# Antibody recognition of an actinomycete carrier domain

The site on this carrier domain-containing protein from Actinomycetes poses a problem of mixed chemistry. Nonpolar side chains lie among basic and acidic ones on a largely helical surface, so a binder must cover hydrocarbon while accommodating charges of both signs. All structures here are computed, and every effect on binding is a prediction rather than a measurement.

Target sequence: MEDITVVVAELLEQLASARDVAPDAEPSQIIVSSLDQMRFLVGLEERLDVMLDIGDVLPFDLSGRDALVASVRELLAESGVLS

Starting antibody Fv: VH: QVQLPESGPRLVKPSETLSLTCSVSGESVSSRDALWTWIRQHPGKGLEWIGNIYLPRNTLYSPSLKTRLTISIDTSKNQFYLRLNSATAADTAVYYCARFGDSYDEDTGTLVPVAVWGQGTTVTVSS VL: DIVMTQSPLSLPVTPGEPASISCRSSQSLERSDGIYLLDWYLQKPGQSPQLLIYLASNRASGVPDRFSGSGSGTYFTLKISRVEAEDVGVYYCMQSFQIPYTFGQGTKVEIK

Computed backbone of the complex, before any changes:
């Protein structure tokens, strides 16, 4: 399994570049709009070669990088990707 | 120029499924810059966001509708769909499909937020 | 849900005079870089809504200079510096900060 912390950091860097924001900025500065969150989700799916079901609520905790990584791990566990 | 005509039955019986199609032209429904969106306007009331789909599989639904709601894409037809099960009179509304997200703005040379709405289609849920 | 409250709900206007519509959100719409995720739409009679203002203060393509948006935090204003007959319709604010995305109740602008 790829290191989820590294995957999240790389996706944040890509999104930050598209938004002209520092790559080490807080997640809330990088992922703001619903479109940004969908780009992040699709980036996770592509990077991990999986399908993820977020339902009707945006699952990502943007309050900090550790919180974001934790919410990503929860989503992966709920989707049957992590064992 | 993106165009988004809606189509589907105008009358739906209670307990049946409300099904609508949005036919997209001018852009692929697989665009990474677009949120393909359904919004409705109830008689004498304001606008209600229903949900959106990003690429073929990534959906967001209004929590109040989520248990009855499916939004899906057919990339070969360049269409996206609304399916709302167990219809009631409260689902009577004008339904709009819309393209939200970003578009390239030639004047600024950057992506800027845009919204393009279809013309709307009235659906009545009645016996 | 974020509740969006517009005032006034009905706004009779005289052509050539200014008009102002307010929109209040139940919580802040501020992105970390100071951008506000608040849009304004106009629904003219018999038409679908059209985008007027995005990100609180930016005019959409083709929108005349007489329209301006401003505000911060939880309080936002749409201004029309000189109302014209074509400006009649229902104005909505919408937040895209969190789901469900929500609209204000609308402000009906009409010529008195």
């Amino acid at each position: 399994m790829e290191d989820i912390t590294v995957v999240v950091a790389e996706l944040l860097e890509q999104l930050a570049s598209a938004r002209d924001v520092a790559p080490d900025a807080e997640p809330s500065q990088i992922i703001v709009s619903s479109l940004d969150q969908m780009r992040f989700l699709v980036g996770l799916e592509e990077r991990l070669d999986v399908m993820l079901d977020i339902g009707d609520v945006l699952p990502f905790d943007l309050s900090g990088r550790d919180a974001l990584v934790a919410s990503v791990r929860e989503l992966l566990a709920e989707s049957g990707v992590l064992s | 120029q993106v165009q988004l005509p809606e189509s589907g039955p105008r009358l739906v019986k209670p307990s049946e499924t409300l099904s609508l199609t949005c036919s997209v032209s001018g852009e692929s429904v697989s665009s990474r810059d677009a949120l393909w969106t359904w919004i409705r306007q109830h008689p004498g009331k304001g606008l209600e966001w229903i949900g959106n789909i990003y690429l073929p599989r990534n959906t967001l639904y209004s929590p109040s509708l989520k248990t009855r709601l499916t939004i899906s894409i057919d990339t070969s037809k360049n269409q996206f769909y609304l399916r709302l099960n167990s219809a009631t009179a409260a689902d009577t509304a004008v339904y709009y499909c819309a393209r939200f997200g970003d578009s390239y703005d030639e004047d600024t040379g950057t992506l800027v937020p845009v919204a393009v709405w279809g013309q709307g289609t009235t659906v009545t849920v009645s016996s | 849900d974020i509740v969006m409250t517009q005032s006034p709900l009905s706004l009779p206007v005289t052509p050539g005079e200014p008009a102002s519509i307010s929109c209040r959100s139940s919580q802040s719409l501020e992105r970390s870089d100071g951008i506000y995720l608040l849009d304004w739409y106009l629904q003219k009679p018999g038409q679908s809504p059209q985008l007027l203002i995005y990100l609180a203060s930016n005019r959409a393509s083709g929108v005349p200079d007489r329209f301006s948006g401003s505000g911060s935090g939880t309080y936002f204003t749409l201004k029309i510096s000189r109302v014209e007959a074509e400006d009649v319709g229902v104005y909505y604010c919408m937040q895209s900060f969190q789901i469900p995305y929500t609209f204000g109740q609308g402000t009906k602008v009409e010529i008195k």

Residues are numbered sequentially along each chain, without an antibody numbering scheme. Each candidate is built on the current lead, initially the starting Fv.

## 1. Heavy L35Q

Heavy L35Q, compared with the starting Fv, is predicted to bind much more loosely. The CDR-H1 leucine rests against target S34, L35 and M38, whereas the glutamine candidate cannot be placed reliably on the target. A polar amide probably suits this largely nonpolar patch poorly.

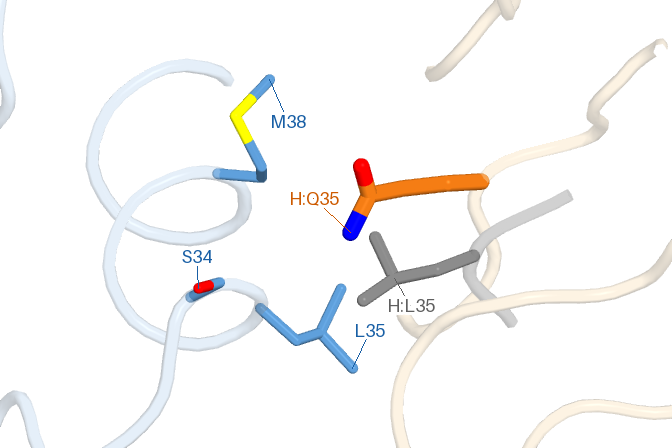
Heavy L35Q with target S34, L35 and M38, showing the old side chain in gray, the new one in orange and target residues in blue. Here and below, any dashes link polar atoms that lie close in one sampled model; some don't hold up in repeat predictions, and the text doesn't count them.

## 2. Heavy N58H

Heavy N58H, in CDR-H2, helps predicted binding. Histidine keeps the asparagine's contact with target M38 and hydrogen bond to E45, and also reaches L41, while heavy R57 gains a hydrogen bond to the target L52 backbone. The ring plausibly adds packing surface without sacrificing polarity. This candidate becomes the current lead.

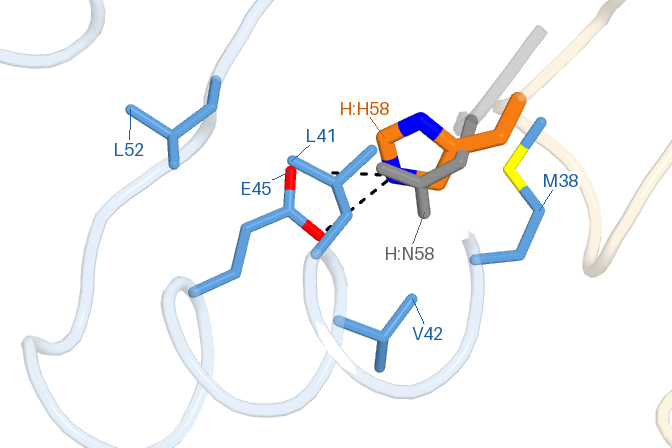
Heavy N58H with target M38, L41, V42, E45 and L52.

## 3. Heavy R57K

The model indicates that heavy R57K leaves the interface about as strong as before. Lysine retains contact with target M51 but loses the arginine's salt bridges to E45 and D53 and its hydrogen bond to the L52 backbone. A new bond from the heavy L111 backbone to target R19 may compensate. The lead keeps arginine.

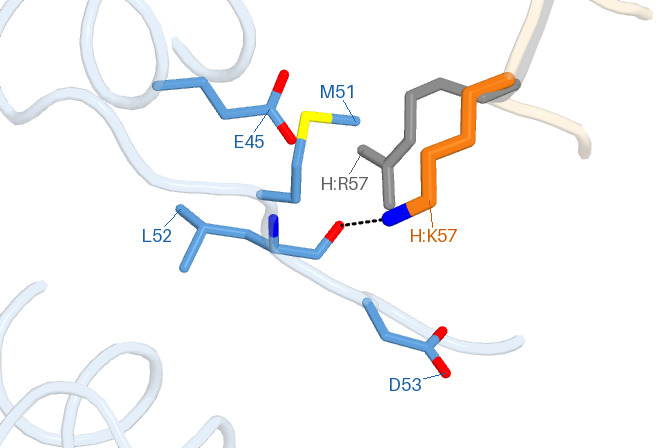
Heavy R57K with target E45, M51, L52 and D53.

## 4. Heavy D33F

Against the current lead, heavy D33F gives looser predicted binding. The CDR-H1 aspartate forms a salt bridge with target R39, which phenylalanine can only lie against. R39 also loses its bonds to heavy D102 and the heavy R32 backbone, suggesting that the aspartate organizes a wider polar network.

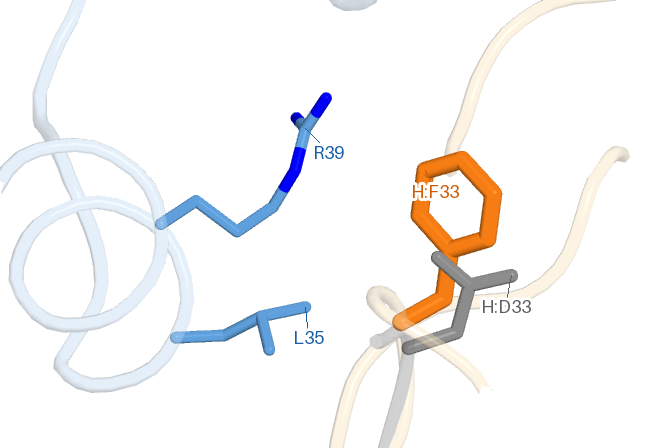
Heavy D33F with target L35 and R39.

## 5. Heavy Y54A

Heavy Y54A is expected to hurt binding severely. The CDR-H2 tyrosine spans target L35, M38, R39 and V42, and with alanine no dependable bound arrangement emerges. Removing the ring presumably empties the center of the interface.

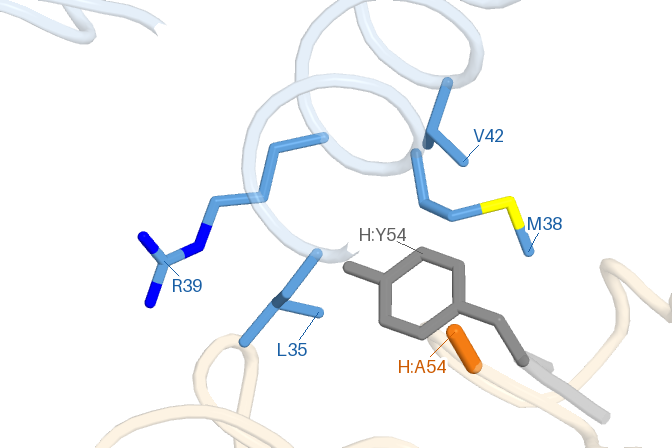
Heavy Y54A with target L35, M38, R39 and V42.

## 6. Heavy Y54I

According to the model, heavy Y54I greatly weakens the interface. Of the tyrosine's partners, isoleucine retains only target M38, and heavy R57 loses its bonds to target E45 and L52. Hydrophobicity alone appears unable to replace the reach of the flat ring.

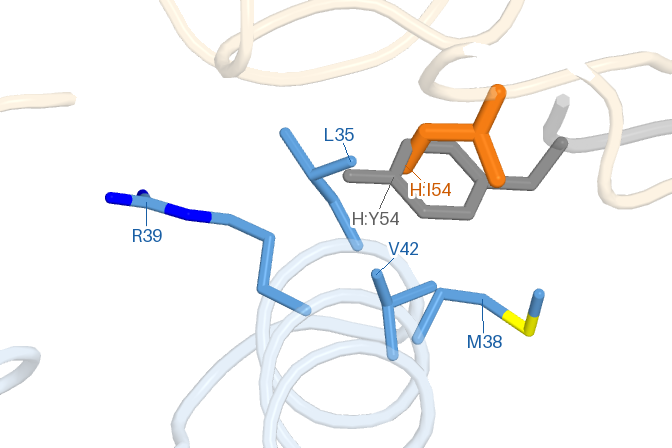
Heavy Y54I with target L35, M38, R39 and V42.

## 7. Heavy L35Y

Heavy L35Y yields looser computed binding than the current lead. Tyrosine keeps the leucine's contacts with target S34 and L35, adds M38, and hydrogen-bonds to S34. However, heavy L60 leaves target M38 and heavy K66 no longer lies against target D56, so the larger ring may displace other parts of the interface.

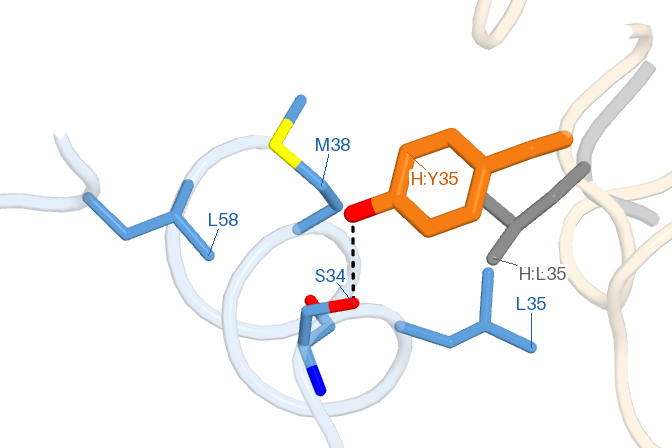
Heavy L35Y with target S34, L35, M38 and L58.

## 8. Heavy T110K

Heavy T110K, in CDR-H3, improves predicted binding. Threonine makes no persistent target contact, and lysine only grazes target D20, while heavy R57 loses its bond to the target L52 backbone. Attraction to the acidic target is a plausible cause, although no salt bridge appears. The current lead now carries heavy N58H and T110K.

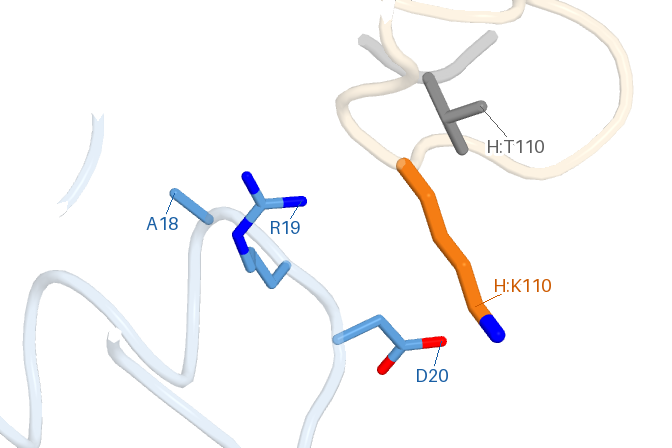
Heavy T110K with target A18, R19 and D20.

## 9. Light Y36N

The model suggests that light Y36N weakens the interface. Neither residue at this CDR-L1 position holds a contact with the target, but light S32 leaves target S28 and light R31 forms new contacts. The tyrosine may support the loop's shape indirectly.

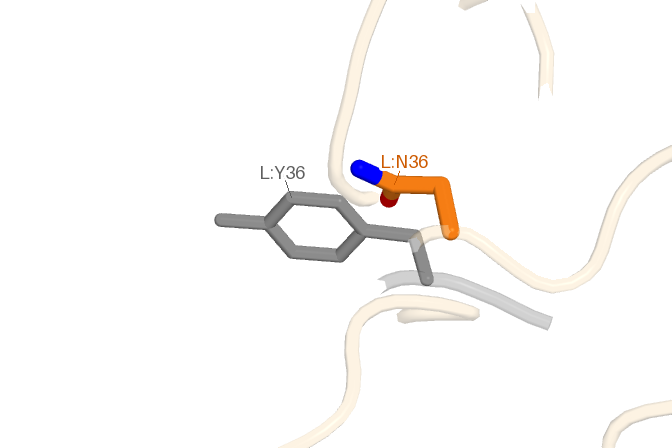
Close-up of light Y36N, with no target residue near enough to be drawn.

## 10. Heavy G101A

Relative to the current lead, heavy G101A produces much looser predicted binding. Both residues merely brush target L35, but with alanine, heavy D102 loses its packing there and light I35 leaves target V32. CDR-H3 may need the small size or backbone freedom of glycine.

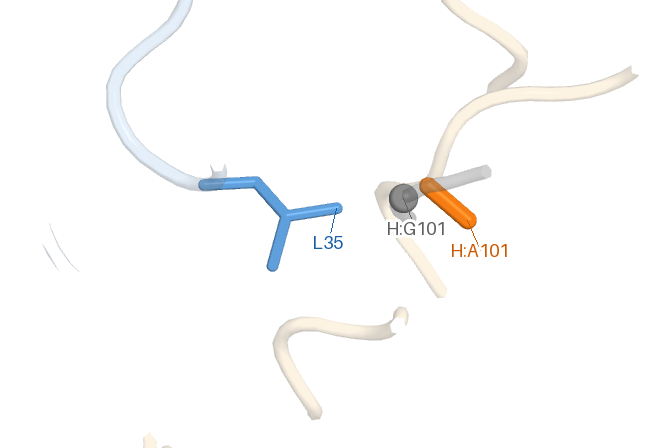
Heavy G101A with target L35.

## 11. Heavy D33M

Heavy D33M harms predicted binding substantially. Methionine gives up the salt bridge to target R39 for a marginal contact with target L35, and the heavy R32 backbone again loses its bond to R39. As with phenylalanine, the missing carboxylate is the likely cause.

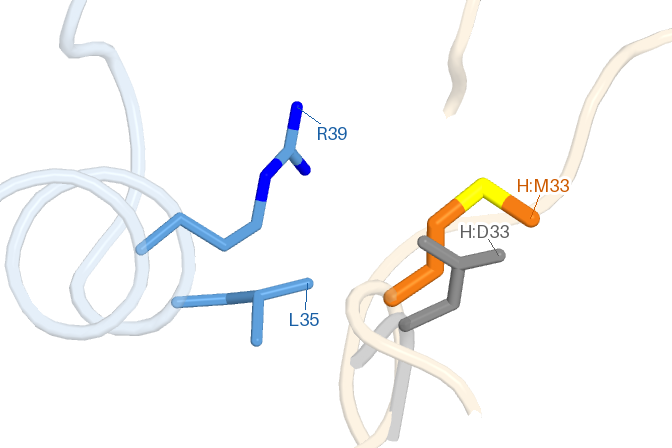
Heavy D33M with target L35 and R39.

## 12. Heavy L35W

In the model, heavy L35W weakens the interface. Tryptophan keeps the contact with target L35, hydrogen-bonds to S34 and reaches M38, but heavy L60 loses M38, as it does with tyrosine. Taken with the glutamine result, this suggests that a compact nonpolar side chain fits best.

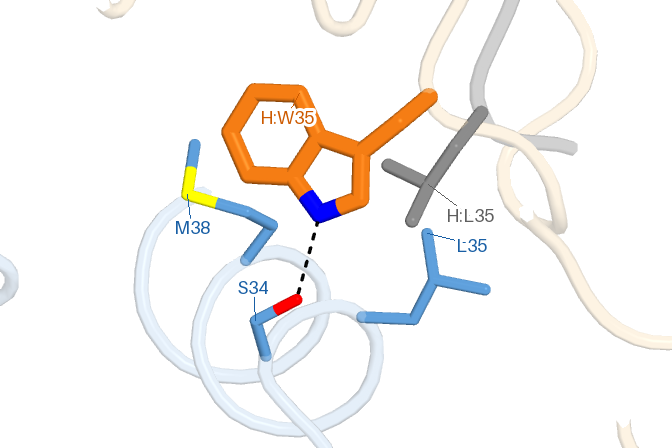
Heavy L35W with target S34, L35 and M38.

## 13. Heavy D102Q

Heavy D102Q is computed to bind far more loosely than the current lead. The CDR-H3 aspartate forms salt bridges with target R19 and R39, whereas glutamine preserves only the packing against target L35. These bridges apparently outweigh any repulsion from nearby target D36.

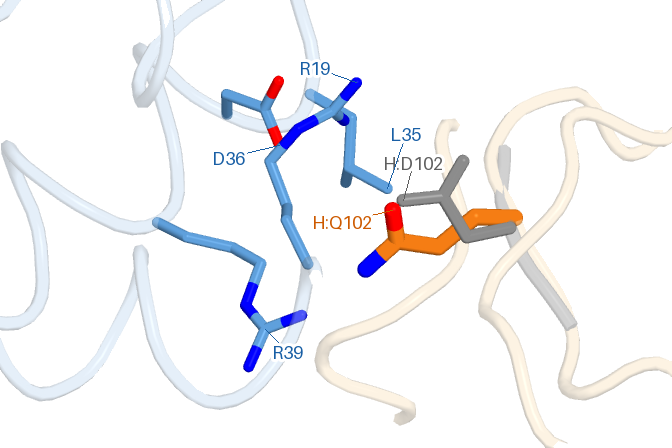
Heavy D102Q with target R19, L35, D36 and R39.

## 14. Light Q98E

Light Q98E makes little difference to predicted binding. Neither side chain at this CDR-L3 position engages the target steadily, which probably explains why the added charge is tolerated. The lead keeps glutamine.

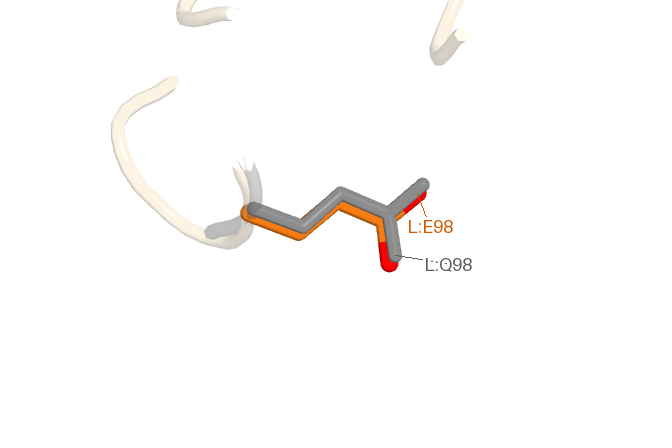
Close-up of light Q98E, with no target residue near enough to be drawn.

## 15. Heavy R57K

The model finds that heavy R57K, now alongside heavy T110K, sharply weakens the interface. Arginine and lysine both lie against target M51, and the other changes involve CDR-L1, so the contacts do not explain the loss. The contrast with candidate 3 warns that tolerance may depend on the surrounding sequence.

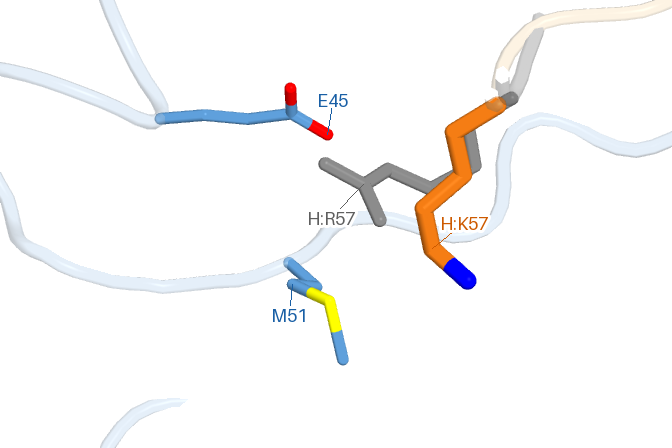
Heavy R57K with target E45 and M51.

## 16. Heavy D102S

Compared with the current lead, heavy D102S gives far looser predicted binding. Serine loses the salt bridges to target R19 and R39 and scarcely reaches target L35. Together with the glutamine candidate, this implies that polarity cannot stand in for negative charge.

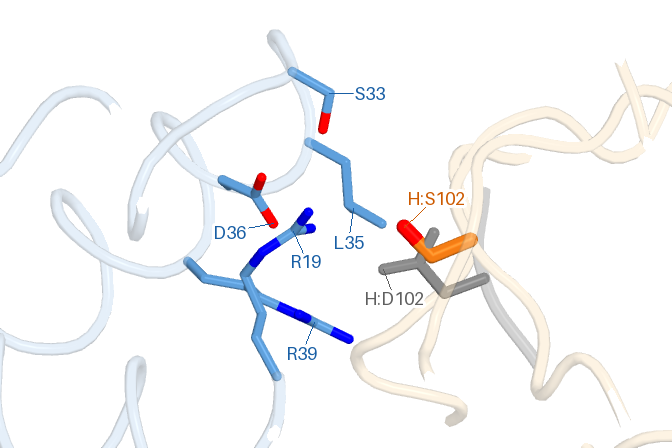
Heavy D102S with target R19, S33, L35, D36 and R39.

## 17. Light R31F

Light R31F, in CDR-L1, is expected to hurt binding. Arginine contacts target S28 and hydrogen-bonds to the V32 backbone, while phenylalanine instead settles against target V32 and L62. The new nonpolar contacts seem not to repay the lost polar interaction.

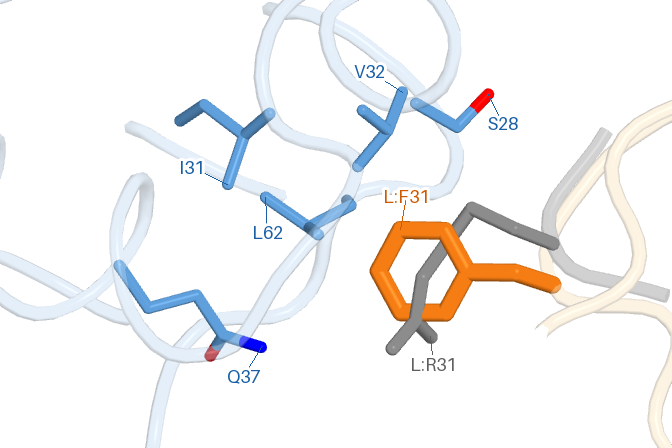
Light R31F with target S28, I31, V32, Q37 and L62.

## The resulting design and the demands of the site

The best design combines heavy N58H and T110K. It is predicted to bind far better than the starting Fv, with a confidently modeled interface.

Final sequence: VH: QVQLPESGPRLVKPSETLSLTCSVSGESVSSRDALWTWIRQHPGKGLEWIGNIYLPRHTLYSPSLKTRLTISIDTSKNQFYLRLNSATAADTAVYYCARFGDSYDEDTGKLVPVAVWGQGTTVTVSS VL: DIVMTQSPLSLPVTPGEPASISCRSSQSLERSDGIYLLDWYLQKPGQSPQLLIYLASNRASGVPDRFSGSGSGTYFTLKISRVEAEDVGVYYCMQSFQIPYTFGQGTKVEIK

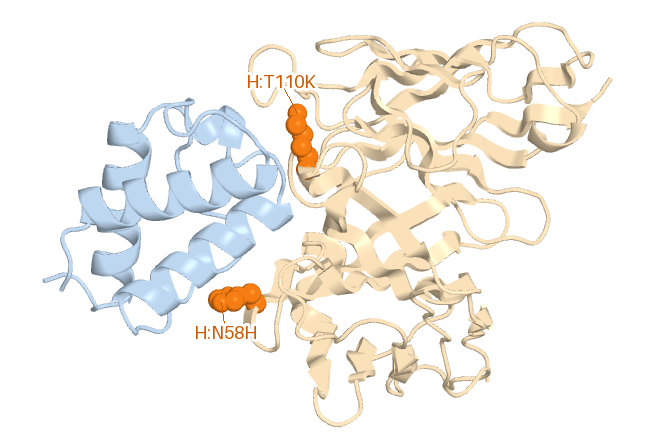
The final complex, with the target in pale blue, the binder in pale orange and side chains that differ from the start as orange spheres.

Over target L35, M38 and V42, the predictions favor a closely fitted cover, with a broad aromatic ring at heavy 54 and a compact leucine at heavy 35. Histidine at heavy 58 extends this cover to target L41 while bonding to E45. Target R39 calls for carboxylates at heavy 33 and 102, the latter also engaging R19.

At the margins, the predictions favor lysine at heavy 110 near target D20, arginine at heavy 57 and light 31, and retention of heavy G101 and light Y36 despite their slight or absent contacts. They argue against neutralizing either aspartate, shrinking heavy Y54, or making heavy 35 polar or bulky, even when the replacement brings new contacts of its own.